A nanobody against an archaeal histidine phosphatase family protein

This site mixes oily side chains with charged ones, across helices and loops. A binder has to cover the nonpolar surface while finding partners for the polar groups it takes out of water. The target is an archaeal histidine phosphatase family protein, possibly a single domain of it, and the binder is a nanobody. All structures and outcomes here come from computed predictions, with no experiment behind them.

Target: MKIYLVRHGQSEANKNNTTQGQIDSPLTEKGIEQAKAIANRLKLENIDLAYSSDLQRASKTAEEILKFHPKIRLNKIKELREMSKGKYEGMKHKHFYDELEKQNLLYCHFRPEGGENYSDRLPEIAKFYNTLPDKNILIVAHGGSIICSILHLLNVPIEEYRKYLSNNTSLTVINNKQIKILNCTEHLSKTL

Starting nanobody: QVQLVESGGGLVQAGGSLRLSCAASGFTFSDRIMHWYRQAPGKEREWVAAIYRRDGNTHYADSVKGRFTISRDNAKNTVYLQMNSLKPEDTAVYYCNVEEMPEDPDAGEYWGQGTQVTVSA

Structure prediction before any mutation:
């Protein structure tokens, strides 16, 4: 099984340093250009199945990619959504960090009020991946859910999450449970 | 531009001590969570310790807890790792790193060249 993991293009909340979680923030103009760049990079790849988060920043990025793969239907699913940030959704990142530090927890263990941590999400992610066939699969998702995907696929402890941080429209390729490419942005110009 | 420069590594006998330093520039150091990582030959980079923005907020990997102490000097934009009771298993290149949230717009990795620590039996 070969998996193409792509983080969505820049969203309005990314641009404004605002905690998004599951708020449906749209792509910026830069985010659309990033999506076109990753689409061009993947145009000659063999993709059999495609999934994205149902949040528009992810699904729109996936739709750009699939312009070059017209026979492939996009499956939009909730399991690939970003981590819920609960009460901090819509706030500046500083408020999230203030609470994280007050509780004196590593980021990966912190459950914001009304939200979730990695331990909460990993079972859902595992259920999704365990249903996938042995094919070439495109997955377009978010920073946190891509981390959970890699932690599950590689059976890596949650505390190692920082190894798998990703940039907007970066490409990670996993083949036979091995990372072949990690967080690659070679398709982006210097301004993107 | 973020720059991280590690120093203070060297050769030491088992049971010895070393103090690593990481000079940081290109960002507001006092606002950021800082980490130490290490990479032994032929192994993946592993997390060692974290120090948060507020006093006394530190975290350690189980393998180093009680032996290593992370600290910071915000006036010098420097993070430190005091390593005591060193073991041959601590032999690695040590890197400092600045915290990035998974949803940050540019979650790129900023790594220096690292500093070599070699612990002889």
């Amino acid at each position: 099984m070969k998996i193409y993991l792509v983080r969505h293009g820049q969203s309005e909340a990314n641009k404004n340093n605002t905690t998004q979680g599951q708020i449906d923030s749209p792509l910026t103009e830069k985010g659309i250009e990033q999506a076109k760049a990753i689409a061009n990079r993947l145009k000659l790849e063999n993709i059999d199945l495609a999934y994205s988060s149902d949040l528009q920043r992810a699904s729109k990025t996936a739709e750009e990619i699939l312009k070059f793969h017209p026979k492939i239907r996009l499956n939009k699913i909730k399991e690939l959504r970003e981590m819920s940030k609960g009460k901090y959704e819509g706030m500046k990142h500083k408020h999230f960090y203030d609470e994280l530090e007050k509780q004196n927890l590593l980021y990966c263990h912190f459950r914001p009020e009304g939200g979730e941590n990695y331990s909460d999400r990993l079972p859902e992610i595992a259920k999704f991946y365990n249903t996938l066939p042995d094919k070439n699969i495109l997955i377009v998702a978010h920073g946190g859910s891509i981390i959970c995907s890699i932690l599950h696929l590689l059976n890596v402890p949650i505390e190692e999450y920082r190894k798998y941080l990703s940039n907007n429209t970066s490409l990670t390729v996993i083949n036979n449970k091995q990372i072949k490419i990690l967080n690659c942005t070679e398709h982006l110009s210097k301004t993107l | 531009q973020v720059q991280l420069v590690e120093s203070g590594g060297g050769l030491v006998q088992a049971g010895g001590s070393l103090r690593l330093s990481c000079a940081a520039s290109g960002f507001t150091f006092s606002d950021r969570i800082m980490h130490w990582y290490r990479q032994a030959p032929g192994k993946e980079r592993e997390w060692v310790a974290a120090i948060y923005r507020r006093d006394g907020n530190t975290h350690y990997a189980d393998s180093v807890k009680g032996r290593f102490t992370i600290s910071r000097d915000n006036a010098k934009n420097t993070v430190y790792l005091q390593m005591n009771s060193l073991k041959p298993e601590d032999t690695a290149v040590y890197y400092c790193n600045v915290e990035e949230m998974p949803e940050d717009p540019d979650a790129g990795e900023y790594w220096g060249q690292g500093t070599q620590v070699t612990v002889s039996a």

Numbering runs sequentially along each chain, without an antibody scheme. At the start, the binder's CDR3 loop reaches the target's Arg7, Tyr97 and Leu165, CDR2 lies along target residues 97 to 106, and CDR1 and the framework meet the target's Arg162. Each mutant is made from the working design, the best so far, and compared with it.

The first mutant is E100T/P105A, in CDR3. The binder's Glu100 only grazes the target's Tyr97, Arg162 and Leu165, while its Pro105 rests on the target's Asn14. The modelled interface improves, and both mutations enter the working design. Threonine and alanine make the same contacts as before, so the contacts leave the gain unexplained.

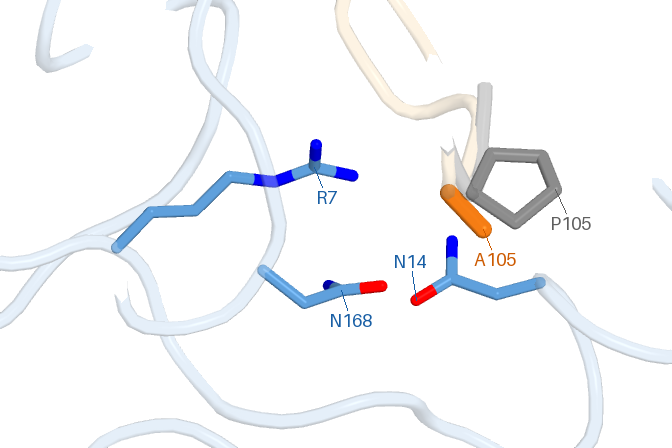
P105A near the target's Arg7, Asn14 and Asn168, with the old side chain gray, the new one orange and target residues blue. In every panel, a dashed line is a polar contact in that particular model; a bond that most other predictions lack is treated as absent in the text.

E103D/D104Y changes two CDR3 acids. Glu103 hydrogen-bonds through its backbone to the target's Arg7 and Asn14, and also bonds to the backbone of Gln20 and Gly21. Asp104 bonds to the target's Arg7 and His93. The mutant scores far below the working design and has no reliable pose. A shorter acid may fail to reach its partners, or tyrosine may be too bulky for this polar site.

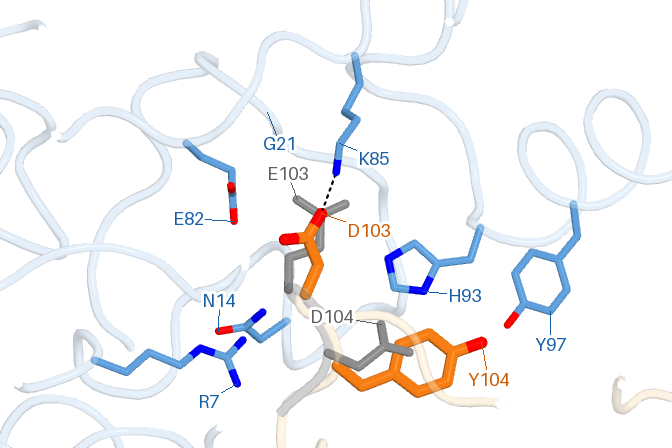
E103D/D104Y with the target's Arg7, Asn14, Gly21, Glu82, Lys85 and His93.

M101F replaces a CDR3 methionine that lies against the target's His93, Phe96, Tyr97 and Tyr107 and makes a backbone hydrogen bond to Tyr97. The mutation is predicted to weaken binding. Phenylalanine reaches the target's Leu100 but gives up His93, Phe96 and the hydrogen bond. With these neighbours, a rigid ring may settle less easily than a flexible chain.

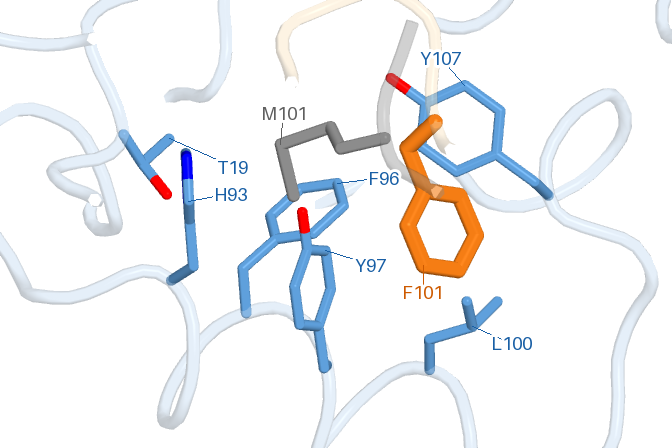
M101F among the target's His93, Phe96, Tyr97, Leu100 and Tyr107.

In A107P, the residue replaced is a CDR3 alanine resting on the target's Leu165. The modelled interface deteriorates. Proline adds contact with the target's Ser166 and Asn167, but the binder's His35, His59 and Pro102 each lose some packing. The ring may shift the binder enough to cost more than it gains locally.

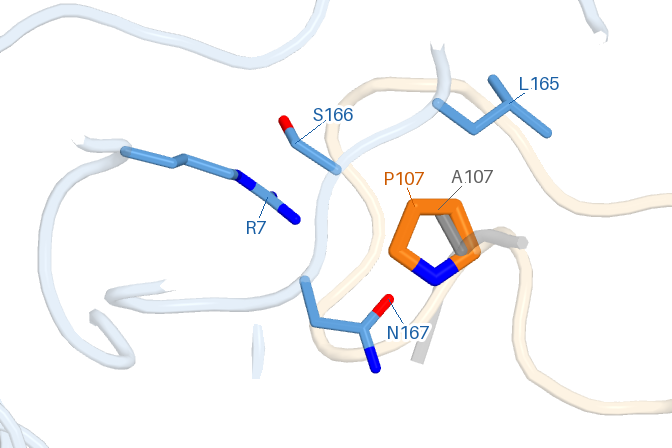
A107P beside the target's Leu165, Ser166 and Asn167.

R53P/P102A alters two loops. Arg53, in CDR2, lies on the target's Tyr97 and forms salt bridges with Asp98 and Glu101. Pro102, in CDR3, fills a pocket made by the target's Tyr107, Gly143, Ile147 and Leu165. The pair is predicted to destabilize the complex. Pro53 retains only packing on Glu101, and Ala102 touches only Gly143. Lost charge pairing and an underfilled pocket are both plausible causes.

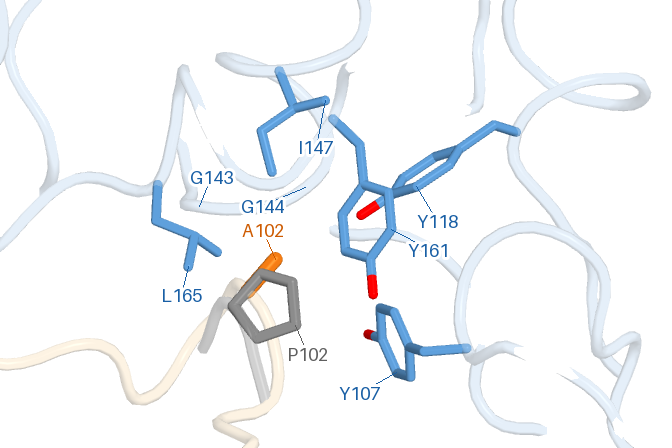
P102A with the target's Tyr107, Gly143, Ile147 and Leu165.

P102Y/A105Q enlarges that same proline, along with the binder alanine lying on the target's Asn14. It scores below the working design. Tyr102 keeps only the target's Tyr107, while Gln105 bonds to Arg7 and His93. The binder's Glu103 loses its bonds to Asn14 and Gln20. Tyrosine may be too large for the pocket, though glutamine could also displace the loop.

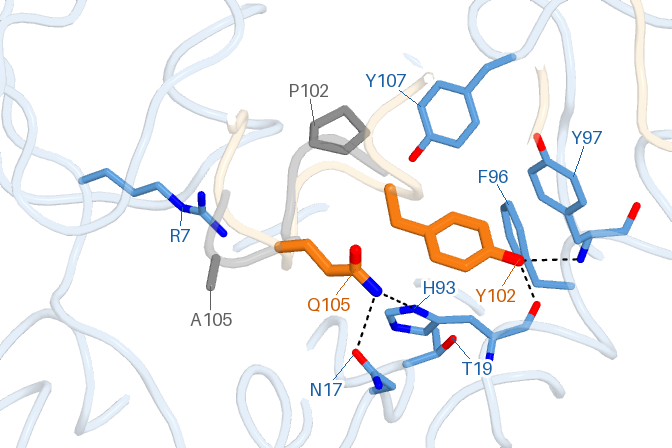
P102Y/A105Q near the target's Arg7, His93, Tyr97 and Tyr107.

A107M lengthens the binder side chain that touches the target's Leu165. Predicted binding weakens. Methionine finds no stable contact, and the binder's Glu103 lets go of the target's Gln20 and Gly21. Together with the proline result, this suggests that anything bulkier than alanine here disturbs the fit elsewhere.

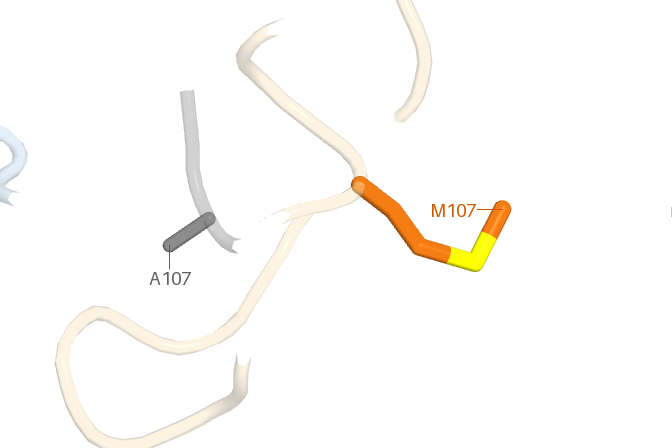
A107M, with the old binder laid onto the new pose and no target residue near enough to draw.

Y52F/M101F pairs the earlier methionine swap with removal of a hydroxyl in CDR2. Tyr52 packs against the target's Glu101, Asn104 and Leu105 and hydrogen-bonds to the backbone of Leu105 and Leu106. The mutant scores below the working design. Phe52 packs more widely but lacks those bonds. Phe101 now keeps the methionine's packing partners, though not its hydrogen bond. Since M101F is unfavourable alone, the hydroxyl need not be the cause.

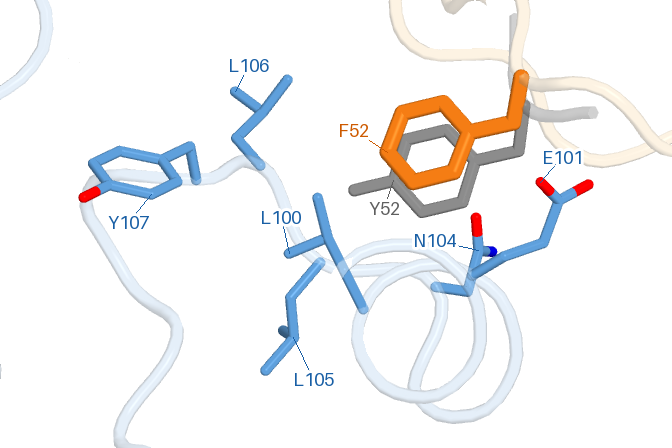
Y52F against the target's Leu100, Glu101, Asn104, Leu105 and Leu106.

I33W/A107L enlarges a CDR1 isoleucine on the target's Tyr97 and the CDR3 alanine on its Leu165. The model predicts a less stable complex. Trp33 adds the target's Leu100, but Leu107 makes no lasting contact, and the binder's Arg53, His59 and Glu103 each lose a hydrogen bond. Leucine echoes methionine at 107, so tryptophan's own effect remains unknown.

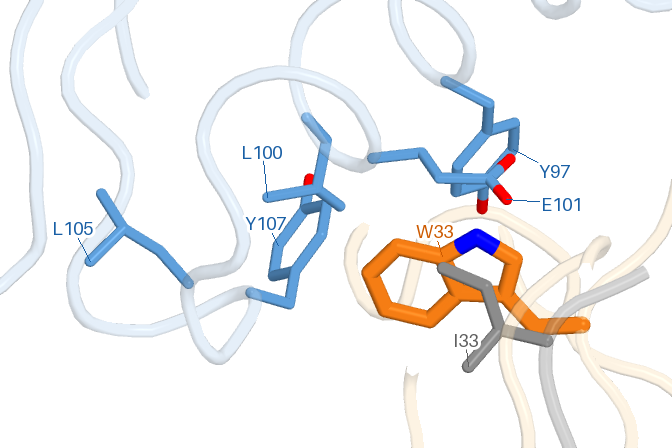
I33W near the target's Tyr97, Leu100 and Leu105.

E103W/D104N removes both charges from the binder pair that bonds to the target's Arg7, Gly21 and His93. The modelled interface deteriorates sharply. Trp103 keeps its backbone bonds and packs among the target's Lys85, His93, Phe96, Tyr97 and Tyr107, but the bonds to Gln20 and Gly21 are gone. Asn104 only brushes Arg7 and Tyr97. Aromatic packing seems a poor substitute for this polar network.

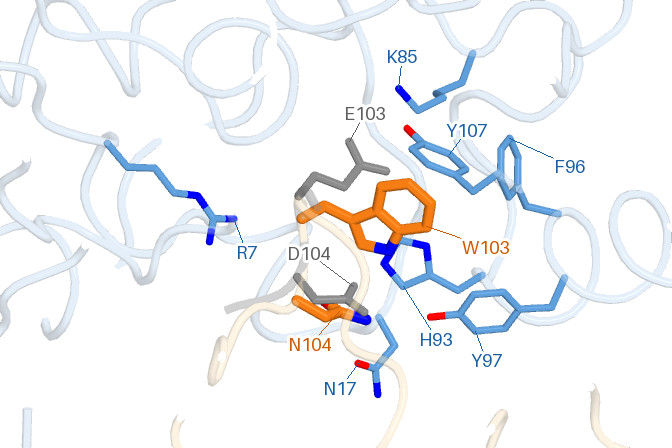
E103W/D104N with the target's Arg7, Lys85, His93, Phe96, Tyr97 and Tyr107.

Y52M/M101F/P102V changes the binder's tyrosine at the target's Leu105, its methionine among the target's aromatics, and its proline in the Ile147 pocket. The combination is predicted to stabilize the complex and becomes the working design. Met52 packs on the target's Leu100, Glu101 and Leu105 without tyrosine's hydrogen bonds. Phe101 covers the aromatic cluster plus Thr19, and Val102 keeps all of proline's partners. The binder's Glu99 and Gly108 gain bonds to the target's Tyr97 and Asn167. Valine may free the backbone to seat phenylalanine better, but no single mutation can be credited.

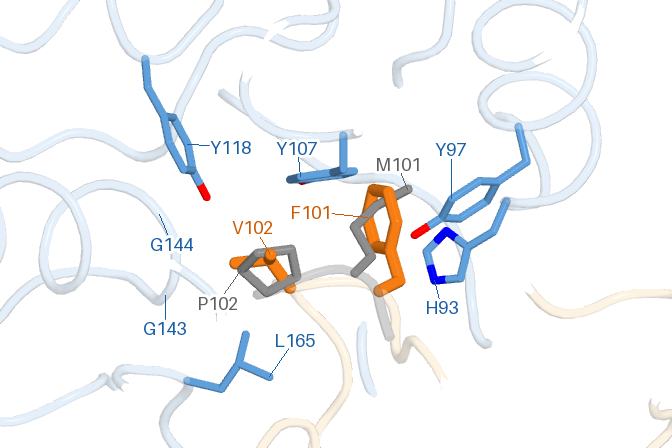
P102V and M101F near the target's His93, Tyr97, Tyr107, Gly143 and Leu165.

E99L/D104Y/D106T replaces three CDR3 acids. Glu99 bonds to the target's Tyr97 and packs on Arg162, Asp104 bonds to Arg7 and His93, and Asp106 skims Asn167. The result scores far below the working design, and the model cannot place it with confidence. Asp104 has been replaced in each of the large losses so far, which suggests it matters, although it never changes alone.

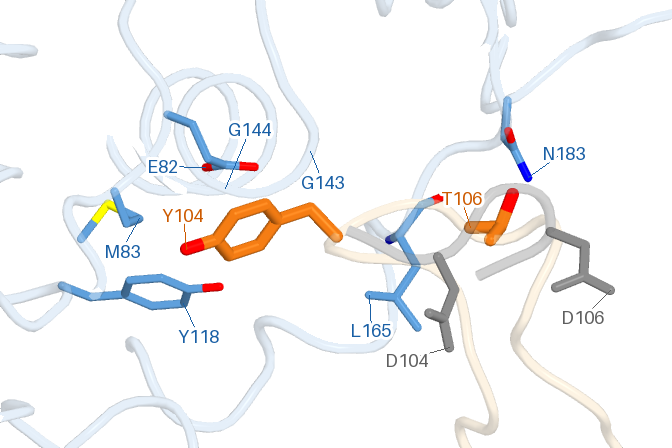
D104Y and D106T laid onto the earlier design's pose, with the target's Glu82, Met83, Tyr118, Leu165 and Asn183.

E109P replaces a CDR3 glutamate with no consistent target contact. Binding is predicted to strengthen, and the mutation is carried forward. Proline packs on the target's Leu165, and the binder's Thr100 gains hydrogen bonds to Arg162. At the target's Lys163, packing by the binder's Tyr37 appears while a salt bridge from its Glu44 disappears. Proline probably helps by covering nonpolar surface and stiffening the end of the loop.

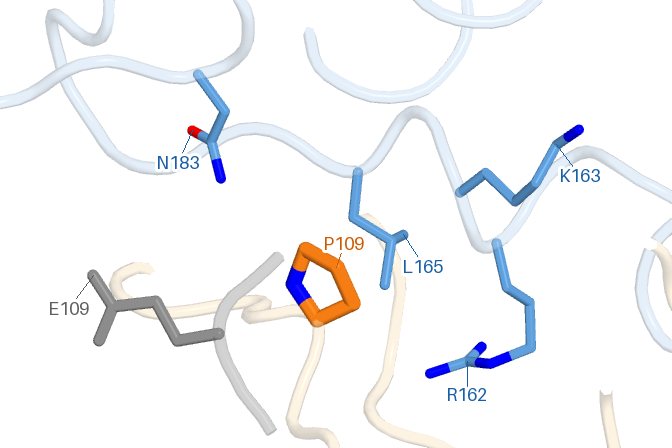
E109P, with the old binder laid onto the new pose, beside the target's Arg162, Lys163, Leu165 and Asn183.

R53K/P109F changes that proline on the target's Leu165, together with the CDR2 arginine that engages Tyr97, Asp98 and Glu101. The pair is predicted to destabilize the complex greatly. Lysine keeps the salt bridge to Asp98 but loses the one to Glu101 and its hold on Tyr97. Phe109 touches the target's Leu165 and Asn183, yet the binder's Thr100 releases Arg162. Both arginine's broad charged head and proline's rigidity may be missed.

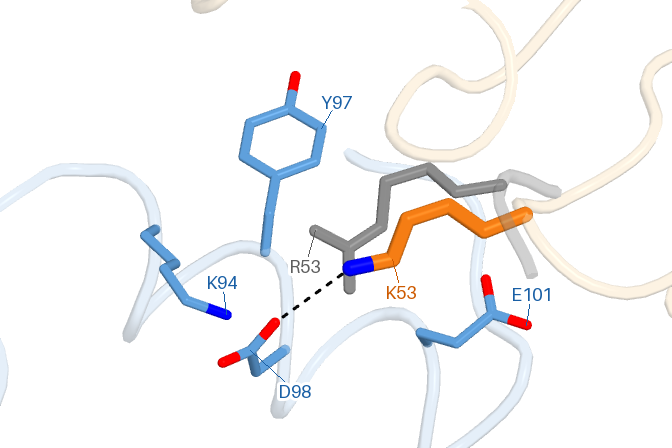
R53K with the target's Lys94, Tyr97, Asp98 and Glu101.

R53M/H59Y removes the same arginine's charge and replaces a CDR2 histidine that bonds to the target's Asn104 and packs on Leu105 and Leu106. It scores far below the working design, with no dependable pose. Methionine cannot form salt bridges with the target's acids, a likely cost, and the larger tyrosine may add to it.

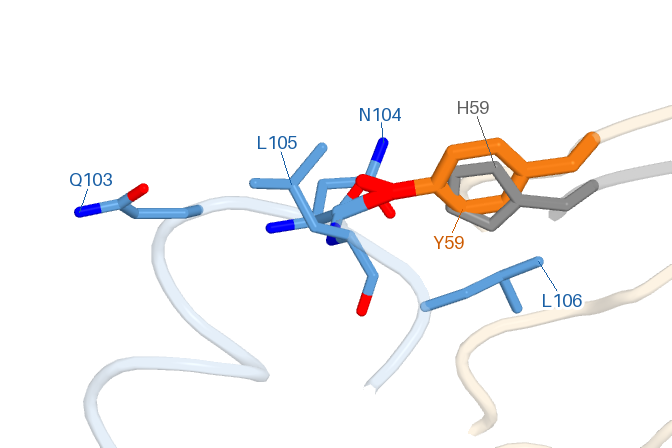
H59Y beside the target's Gln103, Asn104, Leu105 and Leu106.

F101H/V102P alters the binder's ring in the target's aromatic cluster and its valine in the Ile147 pocket. Predicted binding is about the same, so the working design stays. His101 keeps the target's His93, Tyr97 and Tyr107 but drops Thr19, Lys85 and Phe96, and Pro102 loses Gly143. The contacts do not explain the tie, but these positions appear to accept more than one pairing.

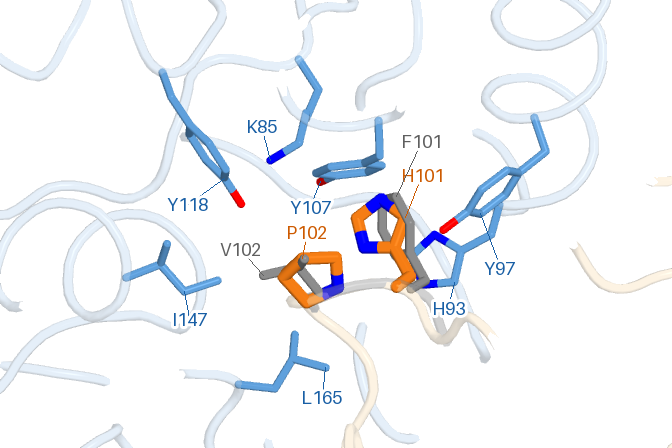
V102P and F101H among the target's Lys85, His93, Tyr97, Tyr107, Ile147 and Leu165.

V102L adds one carbon to the binder side chain between the target's Tyr107, Gly143, Ile147 and Leu165. The modelled interface deteriorates. Leucine loses Gly143, the binder's Phe101 loses the target's Thr19 and Phe96, and its Thr100 loses a backbone bond to Arg162. The pocket seems sized for valine or proline, with a longer chain pushing its neighbours out of place.

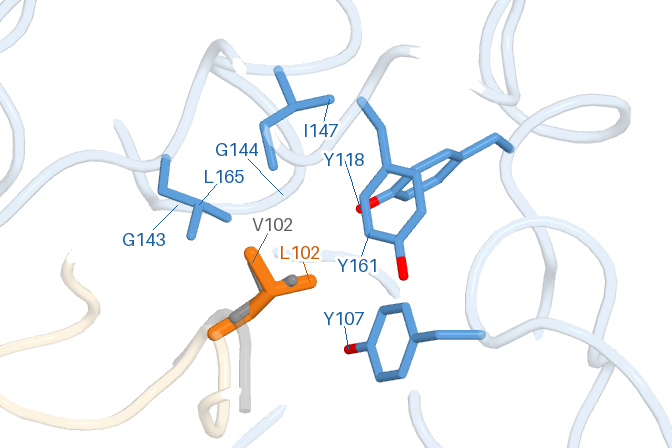
V102L with the target's Tyr107, Gly143, Gly144, Ile147 and Leu165.

The best design overall carries Y52M/E100T/M101F/P102V/P105A/E109P. It scores far above the starting nanobody, and its interface is predicted with confidence.

Final nanobody: QVQLVESGGGLVQAGGSLRLSCAASGFTFSDRIMHWYRQAPGKEREWVAAIMRRDGNTHYADSVKGRFTISRDNAKNTVYLQMNSLKPEDTAVYYCNVETFVEDADAGPYWGQGTQVTVSA

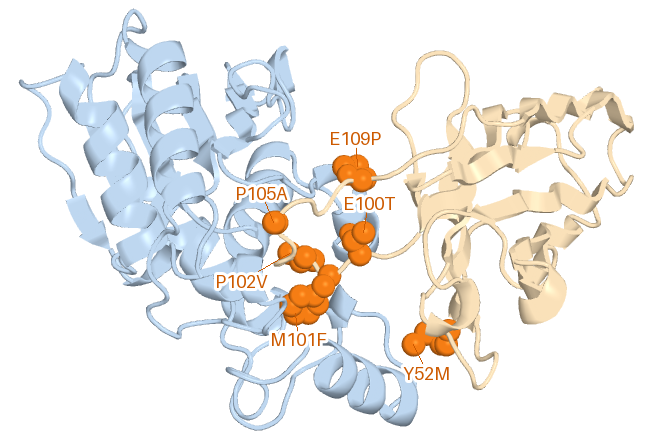
The final complex, with the target pale blue, the binder pale orange and the side chains changed from the start as orange spheres.

The predictions favor a binder whose CDR3 joins polar anchors to closely sized nonpolar side chains. They favor keeping the binder's Glu103 and Asp104 at the target's Arg7, Gln20, Gly21, Lys85 and His93, and its Arg53 across Tyr97, Asp98 and Glu101, although none of these is changed alone. Binder position 102 suits a compact residue, valine or proline, against the target's Ile147. Position 101 can cover the target's aromatic cluster with methionine or a ring, depending on the accompanying changes, and position 52 can do without its hydroxyl in combination. Beside the target's Leu165, alanine is favored at binder position 107 and proline at 109, while binder residues 97 to 100 hold the target's Arg162. The changes to avoid are extra bulk at 102 or 107, and trading salt bridges or hydrogen-bond networks for a larger side chain that merely touches more of the target.